# A helical minibinder against an Arthrobacter methyltransferase

The target is a class I SAM-dependent methyltransferase from Arthrobacter, possibly one domain of the full protein.

Target sequence: MTTIRYQEFEQLSARLVGTLHGRVLEIGAGTGANFDSLAADVDWIGLEPDEASRAELDARAEARGYRTPALSSFAEAIPLGSASVDAVLGTAVLCSVRDPAAVLAEVRRILRPGGRAVFAEHVAAPPGTLKRALQSAVSPLAARLDRGCRWNRDTAALLEAANLRGDLQRMEISQGMLPSVPAILFSGTVSG

Starting binder: GVSREEAIRRIRRYMAQVGPEALKAFDDLVETGFFDDRTDDEYERLVPIFAYVAAMLLLQLRMR

A model of the two together, with the target as the first chain:
Amino acid sequence: MTTIRYQEFEQLSARLVGTLHGRVLEIGAGTGANFDSLAADVDWIGLEPDEASRAELDARAEARGYRTPALSSFAEAIPLGSASVDAVLGTAVLCSVRDPAAVLAEVRRILRPGGRAVFAEHVAAPPGTLKRALQSAVSPLAARLDRGCRWNRDTAALLEAANLRGDLQRMEISQGMLPSVPAILFSGTVSG
Amino acid sequence: GVSREEAIRRIRRYMAQVGPEALKAFDDLVETGFFDDRTDDEYERLVPIFAYVAAMLLLQLRMR
Repeated sequence: MTTIRYQEFEQLSARLVGTLHGRVLEIGAGTGANFDSLAADVDWIGLEPDEASRAELDARAEARGYRTPALSSFAEAIPLGSASVDAVLGTAVLCSVRDPAAVLAEVRRILRPGGRAVFAEHVAAPPGTLKRALQSAVSPLAARLDRGCRWNRDTAALLEAANLRGDLQRMEISQGMLPSVPAILFSGTVSG
Repeated sequence: GVSREEAIRRIRRYMAQVGPEALKAFDDLVETGFFDDRTDDEYERLVPIFAYVAAMLLLQLRMR
């Protein structure tokens, strides 16, 4: 397991995002953090259920020439037709969705044959008794700062179970003197 | 084992690295009594768990 600094992880993620072309749906688009990484010719569609985040997202998207307002639905039921997009992008989103298997099923449904899915995600620490109590006790902090992310979610296993074929890069992210955090970069395609 | 006061002191240093909001939220957690009535071995185990919590919070802030 390679340990890299956050800046290196950010550069790897941005490079991967920059390889996406065509019609790209970004699930959990937040306030548009990935806009600077997307290629100029991308036909971007955002999906962000949080109204406040979506209002900021729409303003930034308009400034960049994206004219379609972001979708307000939850990713478990994406209001797009089957085989209608070339790529799906998500960063730090699969940890916070209610039903990740349902989200990944929707991702497979809307992707065109050969379409790409890209995810940049952290994975939870190993489970334990103190860790379970800690999750309950720090819930107000998590709700304030990371929008209810499930820190014990094995996102790599969820991607494998969803039959998305591709590369999964595993790494540890270091941030100063704090313990490193396991993370993944995933790039895959829908099997034909 | 680690005393209650020492565990809180170490964890506050980690939360400070995340930022003032995380530090305030941690201090609020202490005021709820979360750290009351534990054994020294329990306090010792909480320190590295909260270091990991701080690492996760900082990463989330940077990615969002």

The 64-residue binder sits mainly on its third helix. Its Val53, Met56 and Leu57 gather around target Trp151, while its Leu59, Arg62 and Met63 reach a region that includes target Tyr6, Phe9 and Gln175. The first helix touches target Leu178.

All structures and outcomes here come from a predictive model rather than measurement, and real binding may differ.

## Step 1: R45Y, V53K and L57F

Binder Arg45 has no stable partner, Val53 lies against target Trp151, and Leu57 touches target Leu145 and Trp151. The predicted classification of this mutant is roughly affinity-neutral, and the starting design remains the current lead.

The binder shifts. Lys53 forms a salt bridge to target Asp146 and a hydrogen bond to the Leu145 backbone, while Tyr45 and Phe57 find no lasting contact. Gains and losses may cancel.

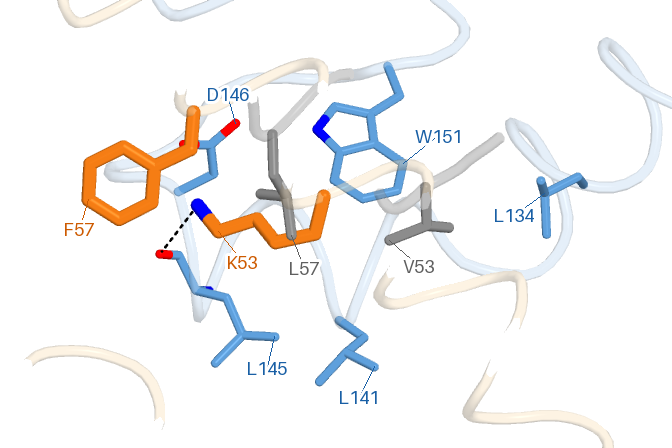
V53K and L57F near target Leu145, Asp146 and Trp151, with old side chains gray, new ones orange and target residues blue. These views use one predicted model apiece and draw its polar contacts as dashes; the description keeps to bonds found in a majority of the models.

## Step 2: A54P and L58V

Binder Ala54 rests on target Leu178, and Leu58 on target Gln175. In complex with the target, this variant is predicted to be strongly affinity-reducing and is dropped.

The model cannot place it reliably. Proline lacks a backbone amide hydrogen and valine favors helices less than leucine, so either could disturb the third helix.

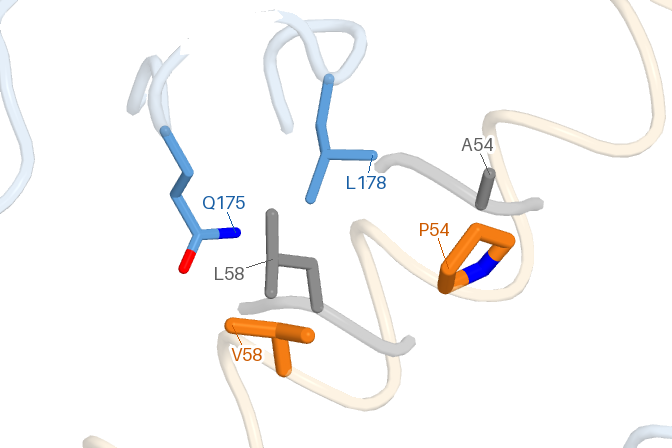
A54P and L58V beside target Gln175 and Leu178.

## Step 3: Q17N, R45A and Y52F

Binder Gln17 touches target Leu178, Arg45 has no stable partner, and Tyr52 meets target Val181. Per the model, these mutations probably enhance recognition, and the variant becomes the current lead.

Phe52 lies against target Lys131, Leu134, Gln135 and Pro179, whereas Asn17 only grazes Leu178 and Ala45 makes no lasting contact. Losing the hydroxyl may let the ring settle among nonpolar atoms, though its contribution is not isolated.

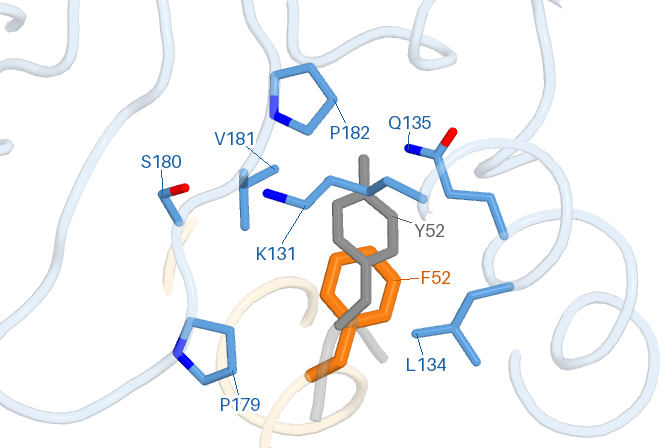
Y52F among target Lys131, Leu134, Gln135, Pro179 and Val181.

## Step 4: V53M, A54V and A55S

Binder Val53 now touches target Val138 and Trp151. Ala54 and Ala55 rest on target Leu178, with Ala55 also meeting Pro179 and making a backbone hydrogen bond to Gln175. The expected outcome is a loss of binding, so the current lead stands.

Ser55 adds hydrogen bonds and Val54 keeps its contact, but Met53 loses target Val138, and binder Leu29 and Phe50 leave target Leu141. The polar gains may not repay the lost packing.

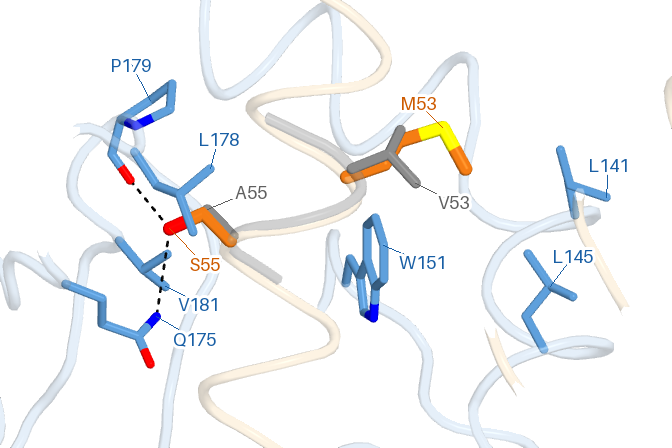
V53M and A55S with target Trp151, Gln175, Leu178 and Pro179.

## Step 5: L58V and R62G

Binder Leu58 lies against target Gln175. Arg62 hydrogen-bonds to that glutamine, touches target Tyr6 and bonds to it through the backbone. The mutant is classified, by prediction, as strongly affinity-reducing and is set aside.

Val58 merely brushes Gln175, Gly62 keeps only the backbone bond, and binder Leu59 loses its hold on Gln175 too. Shorter side chains seem to leave this glutamine poorly supported.

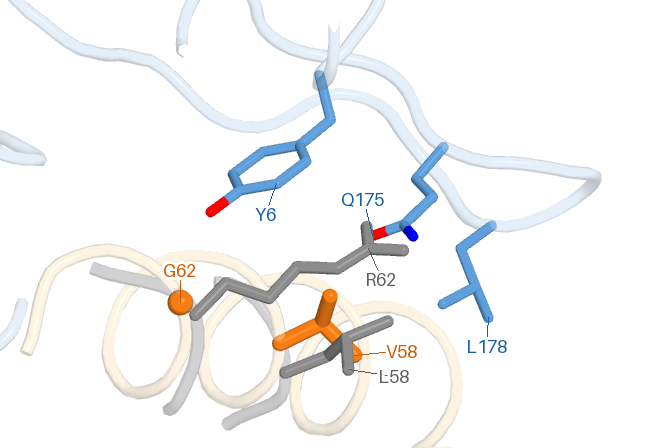
L58V and R62G near target Tyr6, Gln175 and Leu178.

## Step 6: L29I and A55G

Binder Leu29 touches target Leu141, and the Ala55 methyl group meets target Leu178 and Pro179. For the complex, the pair is a predicted affinity-reducing change and is not kept.

Ile29 preserves its contact, but Gly55 retains only the backbone bond to target Gln175. The missing methyl and glycine's flexibility are plausible causes.

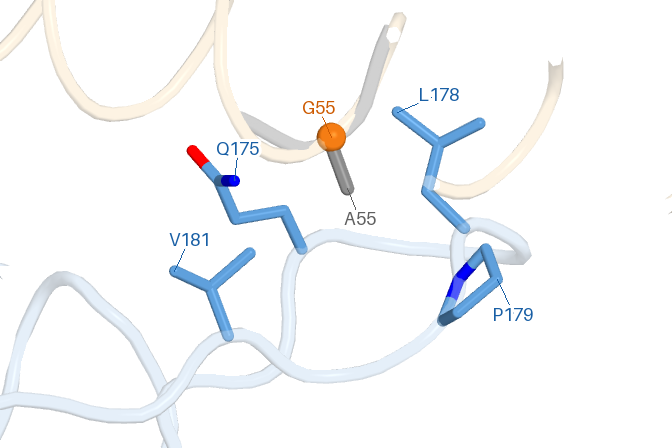
A55G beside target Gln175, Leu178 and Pro179.

## Step 7: V53E and M56E

Binder Val53 contacts target Val138 and Trp151, while Met56 lies among target His122, Trp151 and Val181. According to the model, these mutations probably improve recognition, and both enter the current lead.

Glu53 hydrogen-bonds to target Ser139, and Glu56 to target His122 and Gln135. Both still touch Trp151. Glutamate may suit this mixed surface because its methylene groups pack while its carboxylate reaches polar partners.

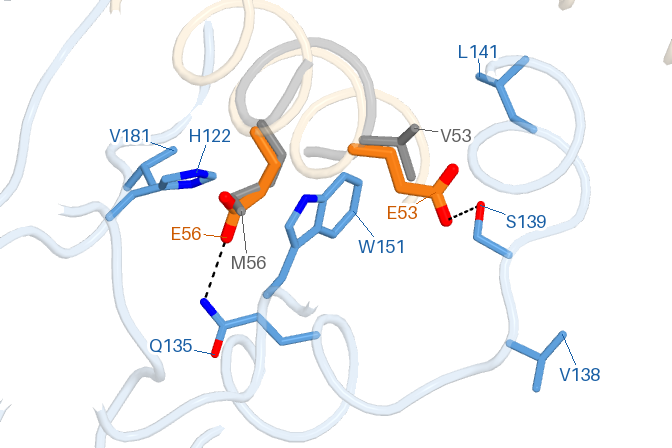
V53E and M56E among target His122, Gln135, Ser139 and Trp151.

## Step 8: D28L and L58Q

Binder Asp28 only grazes target Arg144, and Leu58 rests on target Gln175. The computed outcome is a large loss of binding, and neither mutation is retained.

Leu28 finds no stable partner. Gln58 gains a hydrogen bond to Gln175, but the binder shifts and loses contacts with target Pro140, Leu141 and Leu145. Every replacement of Leu58 accompanies a large predicted loss, which suggests that leucine helps seat the helix, although it is never changed alone.

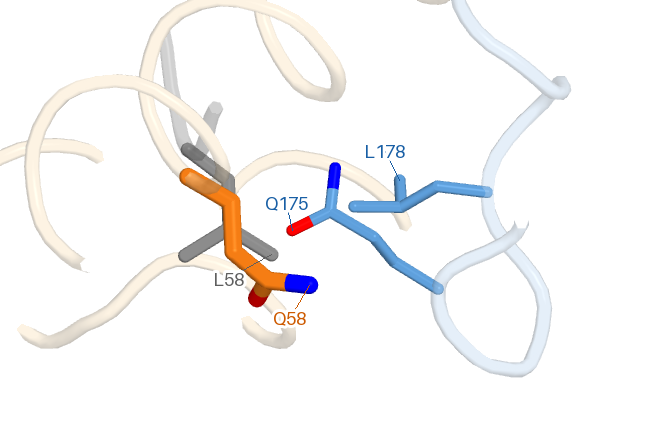
L58Q beside target Gln175 and Leu178.

## Step 9: A25V and L29D

On the binder's second helix, Ala25 touches target Leu145 and Leu29 now touches target Pro140. The predicted classification is affinity-enhancing, and this mutant becomes the current lead.

Val25 spans target Leu141 and Leu145, while Asp29 forms a salt bridge with target Arg144. Together they appear to match a target helix that presents leucines beside a positive charge.

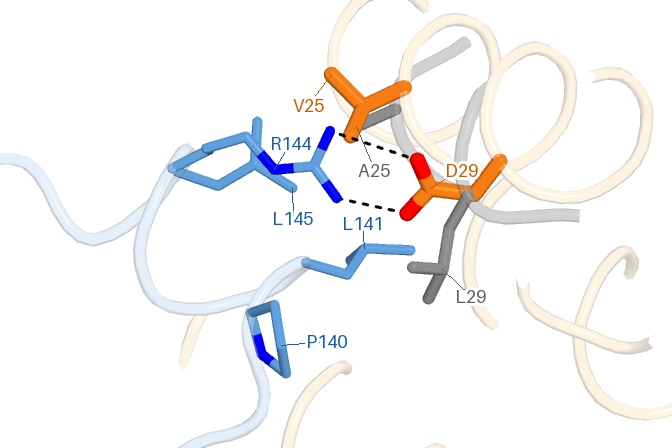
A25V and L29D facing target Pro140, Leu141, Arg144 and Leu145.

## Step 10: E21D, R62L and M63G

Binder Glu21 touches target Leu145 and pairs with Arg147. Arg62 engages target Tyr6 and Gln175, and Met63 nestles among target Phe9, Ala92, Ala120 and Glu121. In the modelled complex, this variant is strongly affinity-reducing and is discarded.

Asp21 loses the salt bridge, Leu62 cannot hydrogen-bond to Gln175, and Gly63 vacates the methionine's site. Backbone bonds from binder Ala55 and Leu59 to Gln175 also disappear. Any of these losses could contribute.

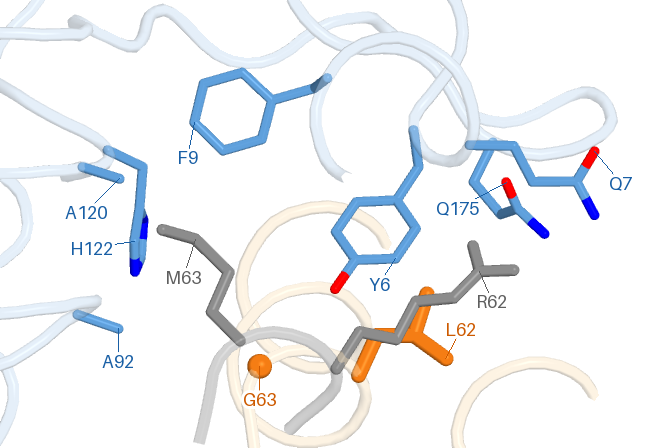
R62L and M63G near target Tyr6, Phe9, Ala92, Ala120 and Gln175.

## Step 11: A22Y and E53I

Binder Ala22 brushes target Leu145. Glu53 hydrogen-bonds to the side chain and backbone of target Ser139 and touches Ala142 and Trp151. Per the model, the pair probably impairs recognition severely, leaving the current lead in place.

Tyr22 adds little contact. Ile53 meets target Val138 and Trp151 but cannot supply the bonds to Ser139, and binder Glu21 loses its salt bridge. Nonpolar packing seems a poor substitute for these interactions.

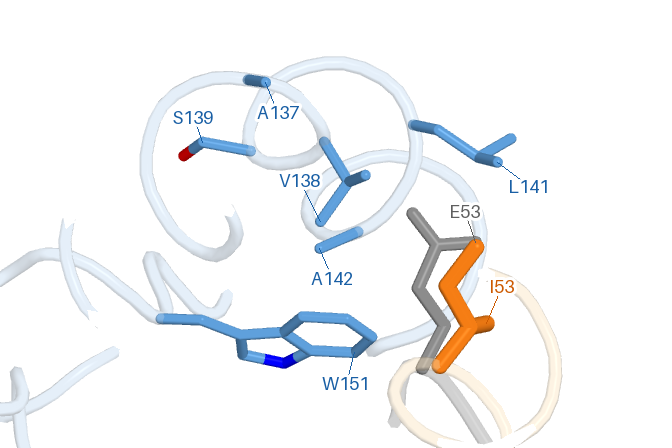
E53I among target Val138, Ser139, Ala142 and Trp151.

## Step 12: D29N and E53R

Binder Asp29 pairs with target Arg144, and Glu53 bonds to target Ser139. The expected outcome is a steep loss of binding, and the variant is dropped.

Asn29 touches target Pro140, while binder Asp28 takes over the salt bridge. Arg53 bonds instead to the backbone of target Leu134 and Ala137, and binder Glu56 loses its bond to target His122. Since lysine at 53 appears in the neutral variant of step 1, disruption of the glutamates' bonds is a likelier explanation than positive charge alone.

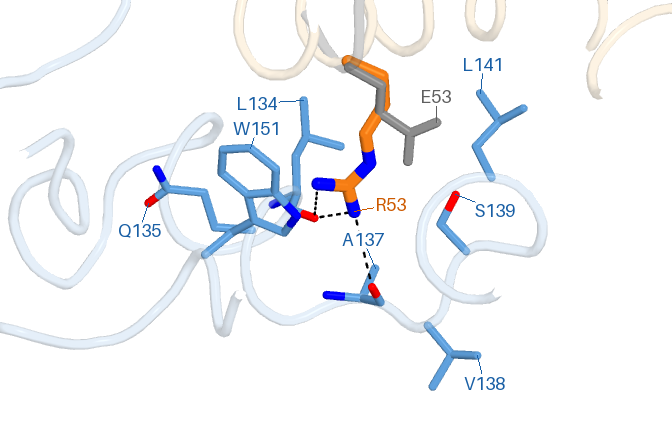
E53R near target Leu134, Ala137, Ser139 and Trp151.

## Step 13: I49D and L59A

Binder Ile49 touches target Leu134, and Leu59 sits among target Tyr6, His122, Ile173, Gln175 and Val181. The mutant's computed classification is strongly affinity-reducing, so it is not carried forward.

No trustworthy placement emerges. Alanine would probably leave a cavity at 59, and aspartate would put a charge beside a leucine, but the effects cannot be separated.

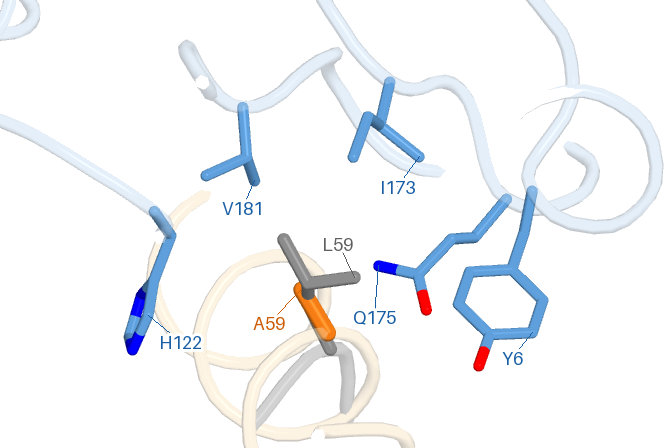
L59A, laid onto the earlier design's pose, among target Tyr6, His122, Ile173, Gln175 and Val181.

## Step 14: F34Q, Q60N and M63F

Binder Phe34, in a loop, touches target Pro140. Gln60 contacts target His122 and Cys149 and hydrogen-bonds to Trp151 and the Asp146 backbone. Met63 fills the site by target Phe9 and bonds through its backbone to Thr91. For the complex, this variant is predicted to be affinity-reducing, and the current lead stands.

Gln34 has no lasting partner, and Asn60 keeps only the Asp146 bond. Phe63 preserves the packing but loses the Thr91 bond. Its ring apparently cannot offset the combined losses.

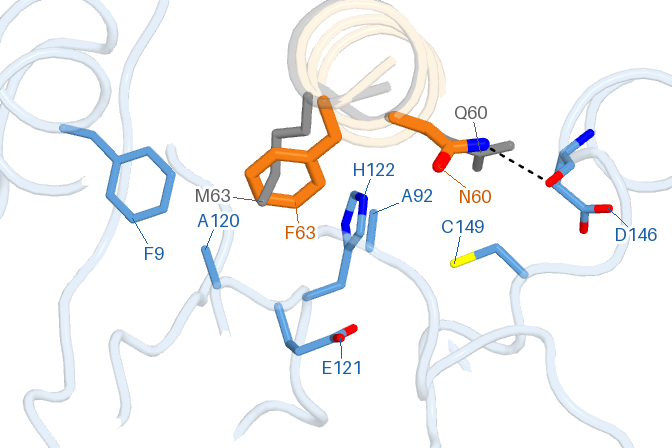
Q60N and M63F near target Phe9, Ala92, His122, Asp146 and Cys149.

## Step 15: E21R and F52W

Binder Glu21 pairs with target Arg147, while Phe52 lies against target Lys131, Leu134, Gln135 and Pro179. The model indicates that these mutations probably impair recognition greatly, and neither is kept.

Arg21 trades the salt bridge for a bond to the target Arg144 backbone. Trp52 extends to target Val181 and Pro182, but binder Phe50 and Glu53 lose interactions with target Ser139. Charge reversal, a ring large enough to displace its neighbors, or both may be responsible.

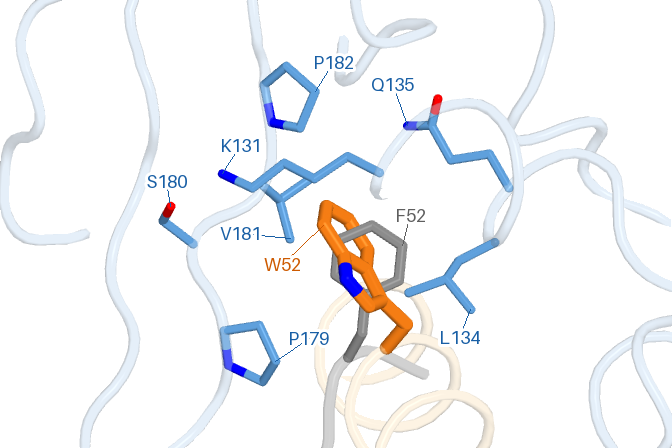
F52W among target Lys131, Leu134, Gln135, Pro179, Val181 and Pro182.

## Step 16: F50M and E56R

Binder Phe50 touches target Ser139 and Leu141. Glu56 hydrogen-bonds to target His122 and Gln135 and contacts Trp151 and Val181. The predicted outcome is a large loss of binding, so the current lead is unchanged.

Met50 keeps only Leu141. Arg56 gains a salt bridge to target Asp146 but gives up both hydrogen bonds, and binder Glu53 loses its bonds to Ser139. The new ion pair seems insufficient to replace that network.

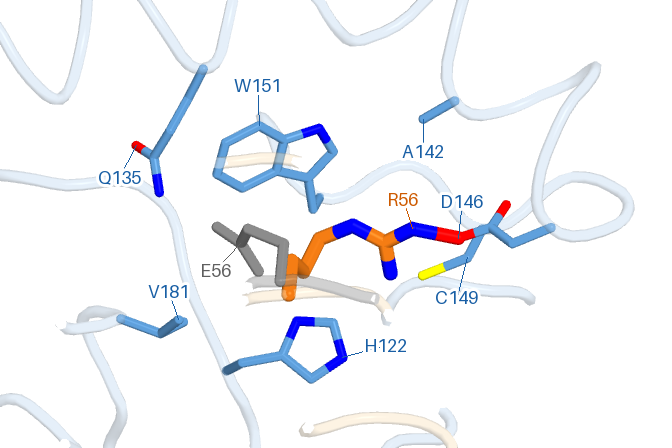
E56R among target His122, Gln135, Asp146 and Trp151.

## What this target wants from a binder

The best design comes from step 9 and carries Q17N, A25V, L29D, R45A, Y52F, V53E and M56E. Its predicted binding is far better than the starting design's, and its interface is modelled with confidence.

Final binder: GVSREEAIRRIRRYMANVGPEALKVFDDDVETGFFDDRTDDEYEALVPIFAFEAAELLLQLRMR

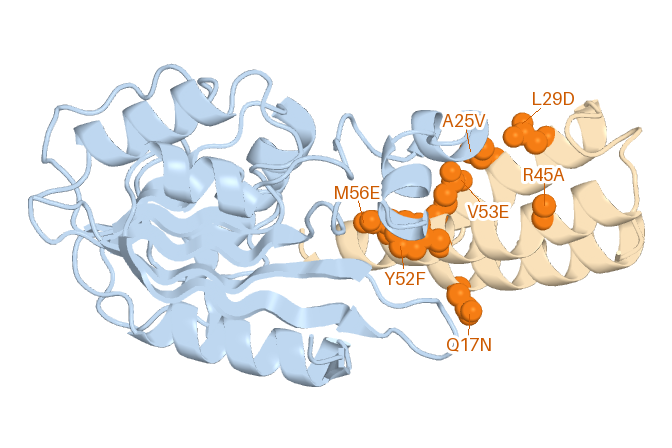
The final complex, with the target pale blue, the binder pale orange and side chains that differ from the start as orange spheres.

Because mutations come in groups, preferences at single positions are inferences. The predictions favor a third helix that packs through binder Phe50, Phe52, a small Ala55, Leu58, Leu59 and Met63. Between these they favor polar side chains with sufficient reach: Glu53 for target Ser139, Glu56 for target His122 and Gln135, Gln60 for target Trp151, and Arg62 for target Gln175. On the second helix, they favor nonpolar Val25 against target Leu141 and Leu145, flanked by acidic Glu21 and Asp29 facing target Arg147 and Arg144.

The predictions disfavor proline or glycine in the third helix, shortening its well-packed side chains, and replacing the acidic residues that have partners. An added hydrogen bond, salt bridge or larger ring is not expected to help when it comes at the cost of the surrounding contacts.